# Editing a nanobody against a stress-response A/B barrel protein

The target was a stress-response A/B barrel domain-containing protein from Actinomycetota.

Target sequence: MRRPVPGRAGPGRTLAGHSNEGKTMFRHVVLFTWAQEATEEQKAKIAEELRRLPGVISEIRAYTVGADAGVNPGNHQFAVVADFDDVDDYLVYRDHPAHQAVIAEHIKPVLASRAAAQFEV

Starting nanobody, numbered sequentially along the chain: QWQLVESGGGLVQAGGSLRLSCTASGFTNPIDLTGWYRQTAGNEREWVALIFSMGSIQYADSVKGRFTISRDNAKNTVYLQMNSLKPEDTAVYYCTAVVREMPVNLFKYWGQGTPVTVSS

In silico complex, binder last:
Amino acid sequence: MRRPVPGRAGPGRTLAGHSNEGKTMFRHVVLFTWAQEATEEQKAKIAEELRRLPGVISEIRAYTVGADAGVNPGNHQFAVVADFDDVDDYLVYRDHPAHQAVIAEHIKPVLASRAAAQFEV
Amino acid sequence: QWQLVESGGGLVQAGGSLRLSCTASGFTNPIDLTGWYRQTAGNEREWVALIFSMGSIQYADSVKGRFTISRDNAKNTVYLQMNSLKPEDTAVYYCTAVVREMPVNLFKYWGQGTPVTVSS
């Protein structure tokens, strides 16, 4: 393996089916629903702070942050999808001080419900 | 296609200065941030300095006041001016870019790394 650093060469970066066969990634998906009291400013701040995390947490390979599109009733309101090389890199992210600060300072104060799943891709 | 090309590393005595450059090319989507990480032997990669597309800048506490990140948009180049270098600054320095593909997807890209050695 002569790749210098984790990450992708080139802008055609689709991971599923386009990497060398046998390369897998660990995908963490979390869904949030906000308390009724949460303001649009608070929700926007959460997204902003989460989007800074790929800059300060080296283990993050890809990071998706978005509000639910509103197509189906009963959906959670917000999603984060984070991709890592393996579960050990996810554990670094999980316990990373920058990630924990976003949770404690911005998410927990307005969180009504949370659901999560993790799988290899 | 895409490239992040670092230059400017080398050997320097403590107290000296170096300027690292990172030139980005071939990215078809907007770059949300560019920055520098470093990795010392036996340790994990740590961020050093980040510059966001809207111009805000962050420095790691260990380099604040000694390092300055800047950007030349005409050259698609980000610089790290490293002053008052210490032996503990010895590391391989990596350029990184976070690219926004569609409004919600962020992907991280890395350069090859440029070694910096600060001798006492």
């Amino acid at each position: 393996m002569r790749r210098p650093v984790p990450g992708r060469a080139g802008p055609g970066r689709t991971l599923a089916g386009h990497s060398n066969e046998g390369k897998t990634m660990f995908r963490h998906v979390v869904l949030f629903t906000w308390a009724q009291e949460a303001t649009e400013e608070q929700k926007a701040k959460i997204a902003e702070e989460l989007r800074r995390l790929p800059g300060v947490i080296s283990e993050i390979r890809a990071y998706t942050v978005g509000a639910d599109a509103g197509v189906n009733p009963g959906n959670h309101q917000f999603a984060v999808v984070a991709d890592f090389d393996d579960v050990d890199d996810y554990l670094v992210y999980r316990d990373h001080p920058a990630h924990q600060a976003v949770i404690a300072e911005h998410i927990k104060p307005v969180l009504a419900s949370r659901a999560a799943a993790q799988f290899e891709v | 296609q895409w490239q992040l090309v670092e230059s400017g590393g080398g050997l320097v005595q403590a107290g000296g200065s170096l300027r690292l450059s990172c030139t980005a090319s071939g990215f078809t989507n907007p770059i949300d941030l560019t920055g520098w990480y470093r990795q010392t032997a036996g340790n994990e990669r740590e961020w050093v300095a980040l510059i966001f597309s809207m111009g805000s800048i962050q420095y790691a506490d260990s380099v604040k006041g000694r390092f300055t990140i800047s950007r030349d948009n005409a050259k698609n180049t980000v610089y790290l001016q490293m002053n008052s270098l210490k032996p503990e600054d010895t590391a391989v320095y990596y350029c990184t870019a976070v690219v926004r593909e569609m409004p919600v997807n962020l992907f991280k890209y890395w350069g090859q790394g440029t070694p910096v050695t600060v001798s006492s």

All structures and binding effects described here were computed, and none was tested by experiment.

## D32Y/N105T

In the starting binder, D32 in CDR1 had no stable contact, while N105 in CDR3 hydrogen-bonded to target T64. The binder was altered by D32Y/N105T, and its predicted grip tightened, making this candidate the incumbent, or best design so far.

Y32 lay against target R51, and T105 kept the hydrogen bond. The pose shifted: binder Y37 gained a hydrogen bond to the target S58 backbone, and binder L106 stopped packing against target Y63. An aromatic ring plausibly suited the flat arginine head, though this comparison could not separate the edits.

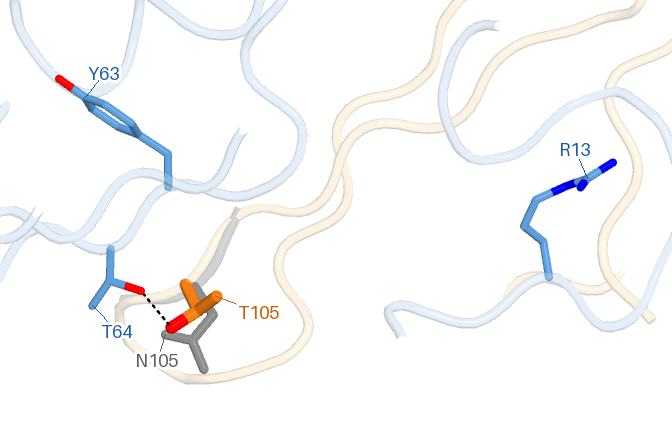
N105T near target R13, Y63 and T64, with the old side chain gray, the new one orange and target residues blue. Here and below, any dashes link polar atoms that lie close in one sampled model; some don't hold up in repeat predictions, and the text doesn't count them.

## L106Y/K108Y

In CDR3, L106 rested against target R51 and paired backbones with Y63. Binder K108 touched target P54, hydrogen-bonded to the P54 and I57 backbones, and paired backbones with R61. The sequence containing L106Y/K108Y was predicted to bind far more loosely and was dropped.

No reliable pose emerged. Two bulky rings may have been more than this stretch could accommodate.

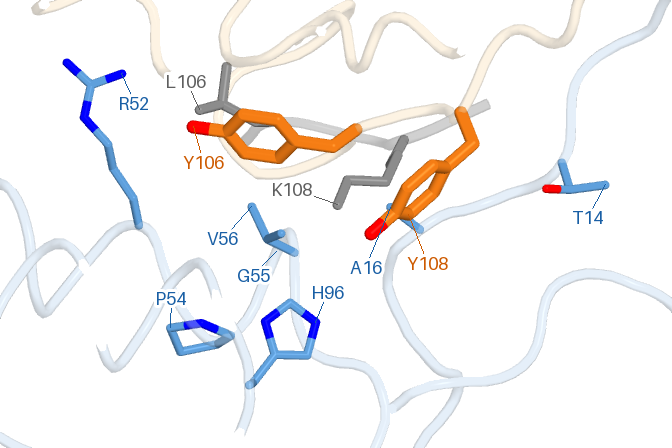
L106Y/K108Y with target residues including R52, P54, G55 and V56.

## L106N

This candidate changed only the leucine resting on target R51. With L106N installed, the nanobody was expected to be a far inferior binder, and the incumbent stayed.

The complex could not be modeled with confidence. Asparagine is roughly leucine's size but polar, suggesting that the position needed a nonpolar surface.

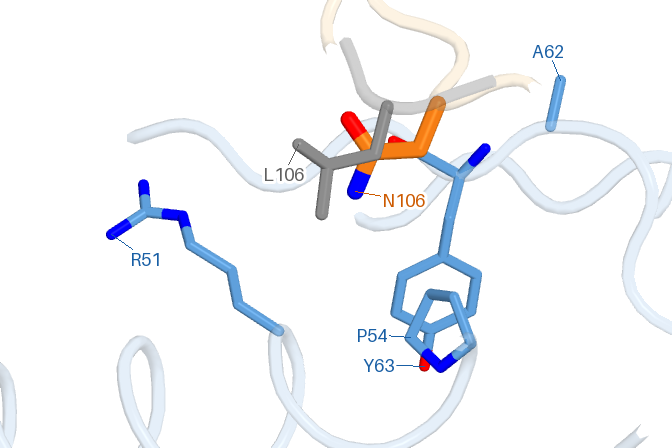
L106N overlaid on the incumbent's pose, with target R51, P54, A62 and Y63.

## F52L/L106M

F52 in CDR2 lay against target R52, next to the R51 touched by binder L106. F52L/L106M greatly weakened predicted binding, so neither edit was kept.

The binder's placement was uncertain. Losing the aromatic ring, replacing branched leucine with flexible methionine, or both could have been responsible.

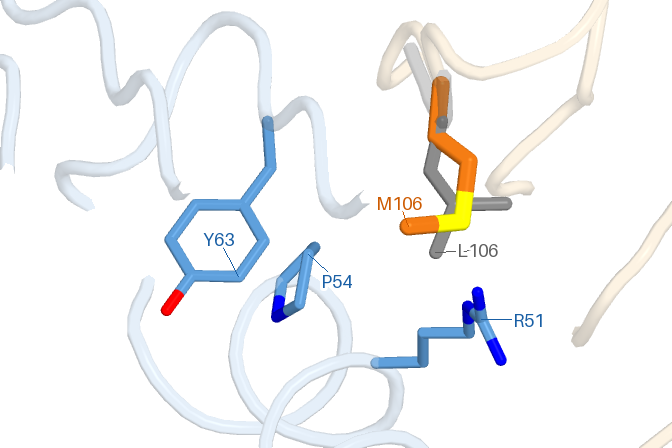
L106M with target R51, P54 and Y63.

## S56E/F107Y

S56 in CDR2 only grazed target R52, and F107 in CDR3 covered target A62. When S56E/F107Y was introduced, the computed verdict was essentially no change, and the incumbent remained.

E56 formed a salt bridge with R52 but also approached the negatively charged target E48, so attraction and repulsion may have offset each other. Y107 still covered A62.

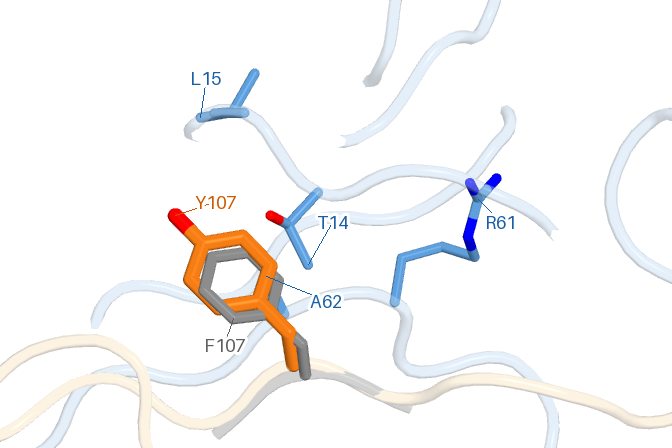
F107Y with target T14, L15, R61 and A62.

## F107I

The binder's phenylalanine over target A62 next became isoleucine. In the F107I variant, the modeled interaction was strengthened, and it became the incumbent.

I107 kept the A62 contact, while the pose shifted and binder K108 gained a hydrogen bond to the target S58 backbone. Beta-branched residues favor extended backbones, which may have helped CDR3 lie along the target's strand.

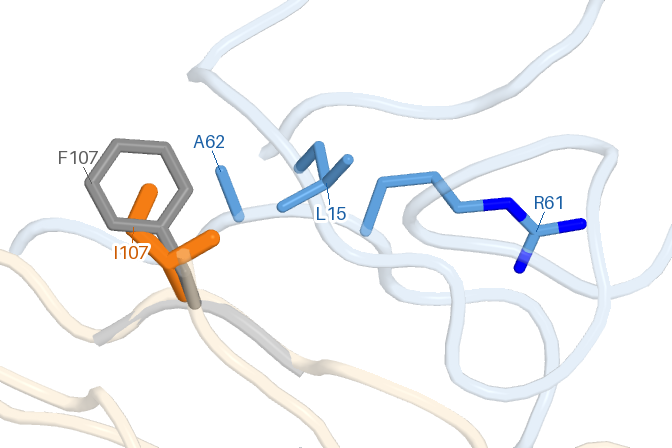
F107I with target L15, R61 and A62.

## Q58D

Q58 in CDR2 hydrogen-bonded to target R52. The binder was altered by Q58D, and its predicted grip stayed about as it was, so glutamine was retained.

D58 made a salt bridge with R52 in a shifted pose. The cost of stripping water from a charged group may have canceled any gain.

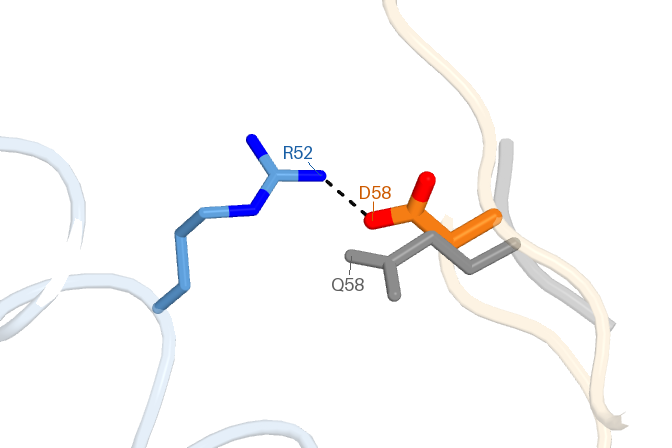
Q58D with target R52.

## M102T

M102 in CDR3 had no lasting contact with the target. The sequence containing M102T was predicted to bind more tightly and took over as incumbent.

The pose moved, but T102 also lacked a steady partner, so the contacts did not explain the gain.

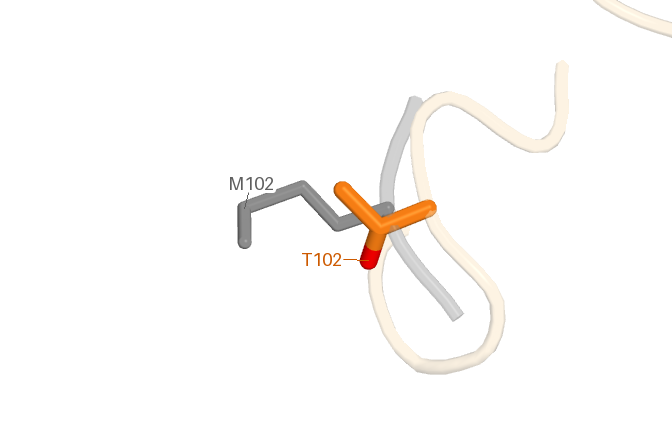
M102T, with no target residue close enough to draw.

## Y32W

Binder Y32 lay against target R51. With Y32W installed, the candidate was expected to be an inferior binder and was set aside.

W32 kept that packing and added a hydrogen bond to the R51 backbone, so the contacts alone did not account for the loss. The larger ring may have fitted less comfortably against the helix.

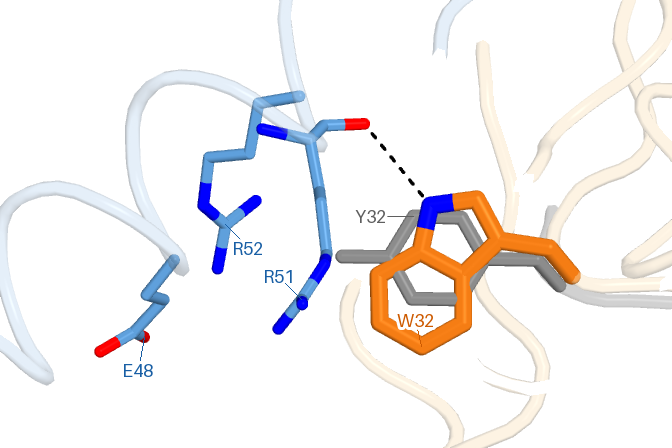
Y32W with target E48, R51 and R52.

## S56E

Binder S56, which brushed target R52, was now edited alone. S56E left predicted binding much as it was and was not adopted.

The salt bridge with R52 formed again. As with Q58D, an acidic partner for this arginine seemed to bring little net benefit.

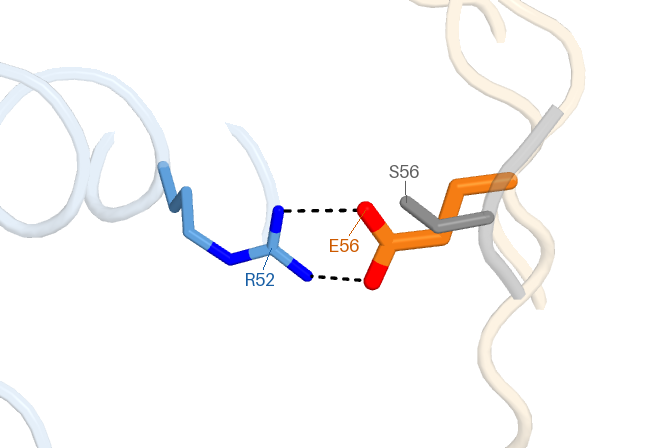
S56E with target R52.

## Y32D

The binder's tyrosine on target R51 was returned to the starting aspartate. When Y32D was introduced, the computed verdict was impairment, and Y32 stayed.

The pose shifted, and D32 found no stable contact despite its charge complementing R51. This single edit supported a contribution from tyrosine's packing, while Y32W suggested that ring size also mattered.

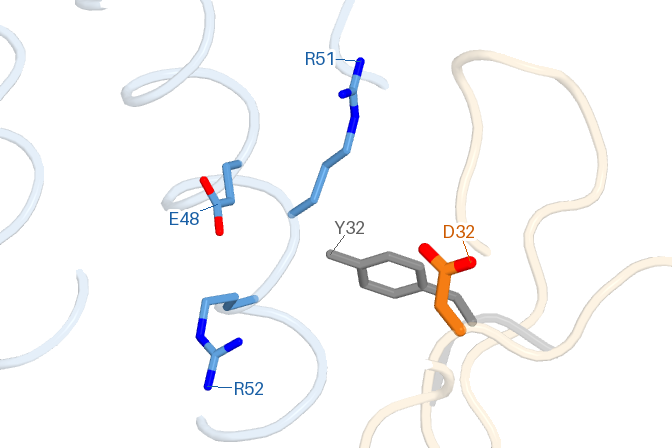
Y32D with target E48, R51 and R52.

## N29Y/L50E

N29 in CDR1 had no steady partner, and L50 in CDR2 sat on target G55. In the N29Y/L50E variant, the modeled interaction was weakened, and the incumbent held.

Y29 remained unengaged and E50 still touched G55. The pose shifted, however, and binder K108 lost its packing on target P54 and its hydrogen bonds to the S58 and I60 backbones. A carboxylate may have suited the uncharged patch at G55 poorly, but neither edit was tested alone.

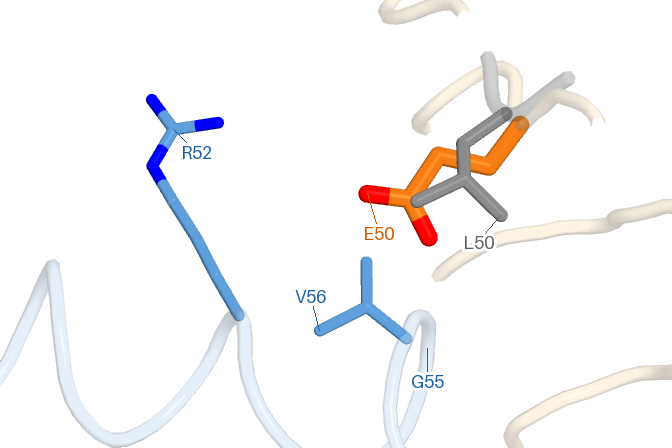
L50E with target R52, G55 and V56.

## M54D/R100Y

M54 in CDR2 made no stable contact, while R100 in CDR3 held its positive charge near target R51. The binder was altered by M54D/R100Y, and its predicted grip tightened. Both edits were carried forward.

D54 stayed unengaged and Y100 only brushed R51. In the shifted pose, binder V104 stopped packing against target V65 and G66. Relief of charge repulsion was a plausible reason for the gain, although M54D could also have contributed.

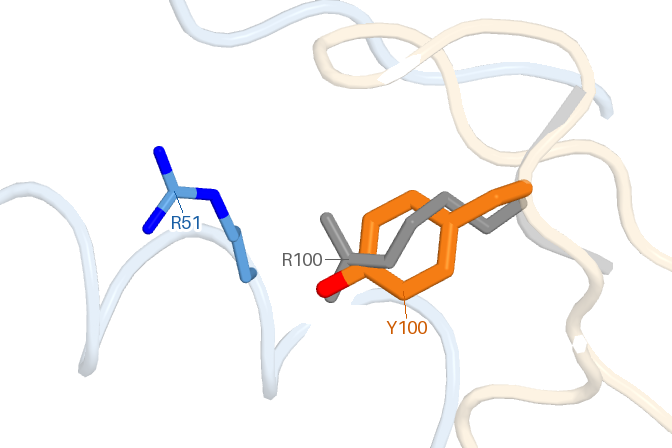
R100Y with target R51.

## L50P

Binder L50 sat on target G55. The sequence containing L50P was predicted to bind about as tightly, leaving the incumbent in place.

P50 touched target G55 and V56. As the pose moved, binder Y37 traded packing on G55 for V56, and its hydrogen bond to the target S58 backbone for bonds to the P54 and V56 backbones. Binder Q58 lost its bond to target R52. Gains and losses apparently balanced.

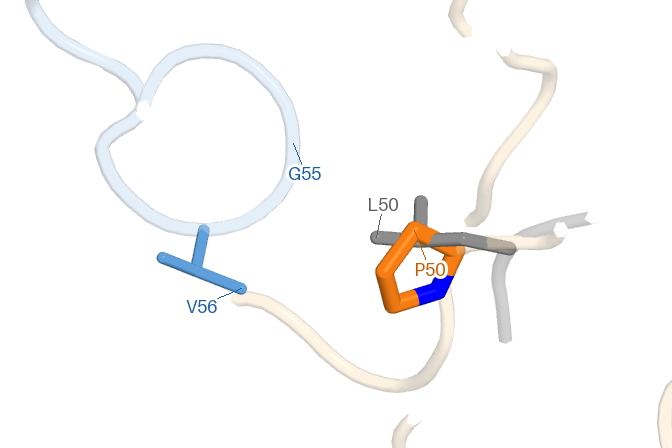
L50P with target G55 and V56.

## T105Y/K108F

Binder T105 hydrogen-bonded to target T64. Binder K108 bonded to the backbones of target P54, I57, S58 and I60, besides touching P54 and pairing with R61. With T105Y/K108F installed, the candidate was expected to be a far inferior binder and was discarded.

No dependable pose was obtained. Phenylalanine's side chain cannot donate lysine's hydrogen bonds, a likely cost, though the added bulk at 105 may also have mattered.

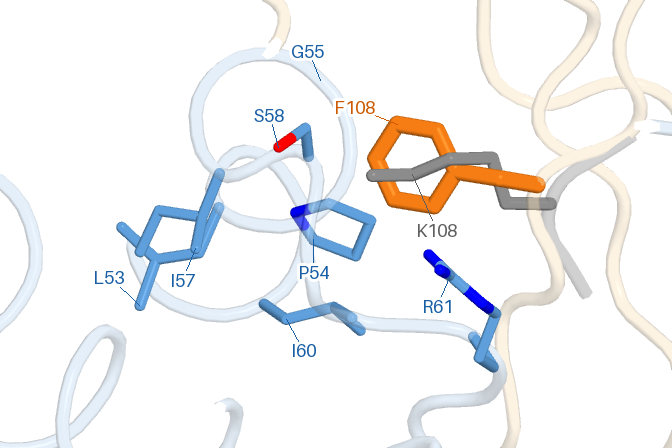
K108F overlaid on the incumbent's pose, with target residues including P54, I57, S58, I60 and R61.

## L33V

L33 in CDR1 rested on target G55. L33V left predicted binding essentially as it was, and leucine was kept.

The shorter valine scarcely reached G55. With the pose shifted, binder L50 gained contact with target V56, while binder Y37 lost its packing on G55 and binder K108 its bond to the target I60 backbone. The patch seemed able to absorb modest repacking.

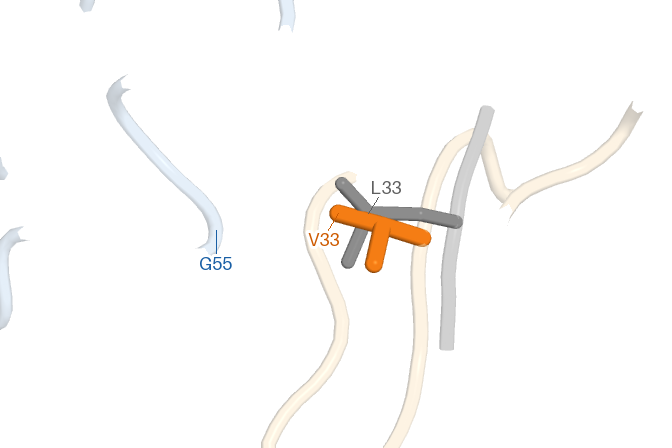
L33V with target G55.

## L106D/K108T

Binder L106 lay against target R51, and binder K108 bonded to the target backbone between P54 and R61. When L106D/K108T was introduced, the computed verdict was severe impairment, and the incumbent stood.

The complex had no trustworthy pose. Aspartate probably could not replace leucine's nonpolar packing, and threonine was likely too short to reach lysine's partners.

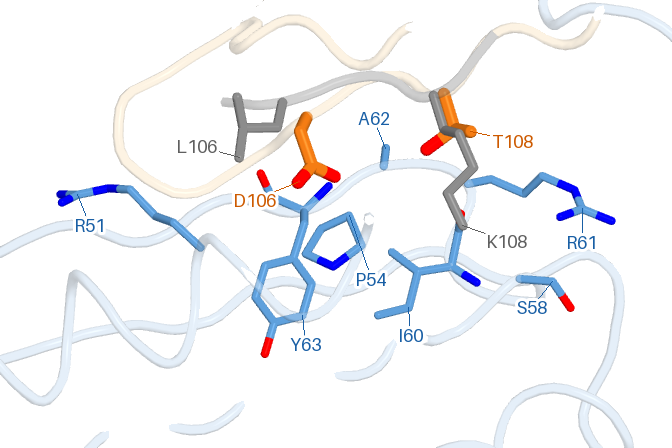
L106D/K108T overlaid on the incumbent's pose, with target residues including R51, P54, S58, I60 and Y63.

## D32Y/M54D/R100Y/M102T/N105T/F107I

The best design overall carried these six edits. Its interface was modeled with confidence, and its predicted binding was far better than that of the start.

Final sequence: QWQLVESGGGLVQAGGSLRLSCTASGFTNPIYLTGWYRQTAGNEREWVALIFSDGSIQYADSVKGRFTISRDNAKNTVYLQMNSLKPEDTAVYYCTAVVYETPVTLIKYWGQGTPVTVSS

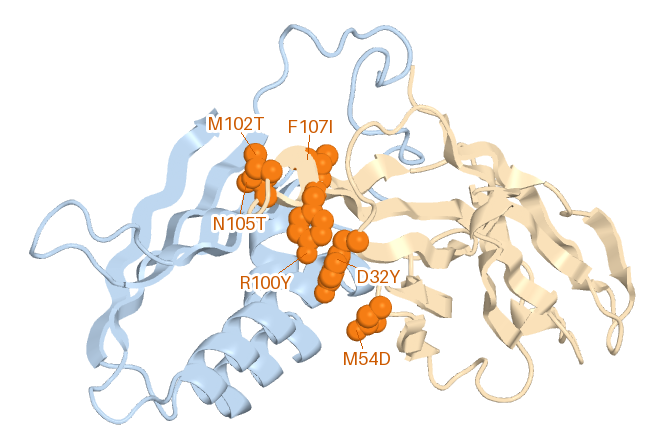
The whole final complex, with the target pale blue, the binder pale orange and side chains that differ from the start as orange spheres.

## What this target wanted from a binder

The predictions favored a CDR3 running along the target's strand, with binder V104, L106 and K108 pairing backbones with target V65, Y63 and R61. The preferred side chains were leucine at 106 against target R51, isoleucine at 107 over target A62, and lysine at 108 to bond with the backbone where the target's helix turned into a loop. A small polar residue at 105 bonded to target T64.

Along the helix, the models favored binder Y32 on target R51 over either tryptophan or aspartate. Binder F52 and Q58 met target R52, while binder L33, Y37, W47, L50, V98 and W110 covered the target stretch from P54 to S58. Smaller nonpolar residues were tolerated at 33 and 50.

The predictions argued most strongly against replacing L106 or K108, although K108 was only ever changed alongside another residue. Paired edits also suggested avoiding an acid at binder position 50 and a positive charge at 100. New salt bridges to target R52 brought no predicted advantage.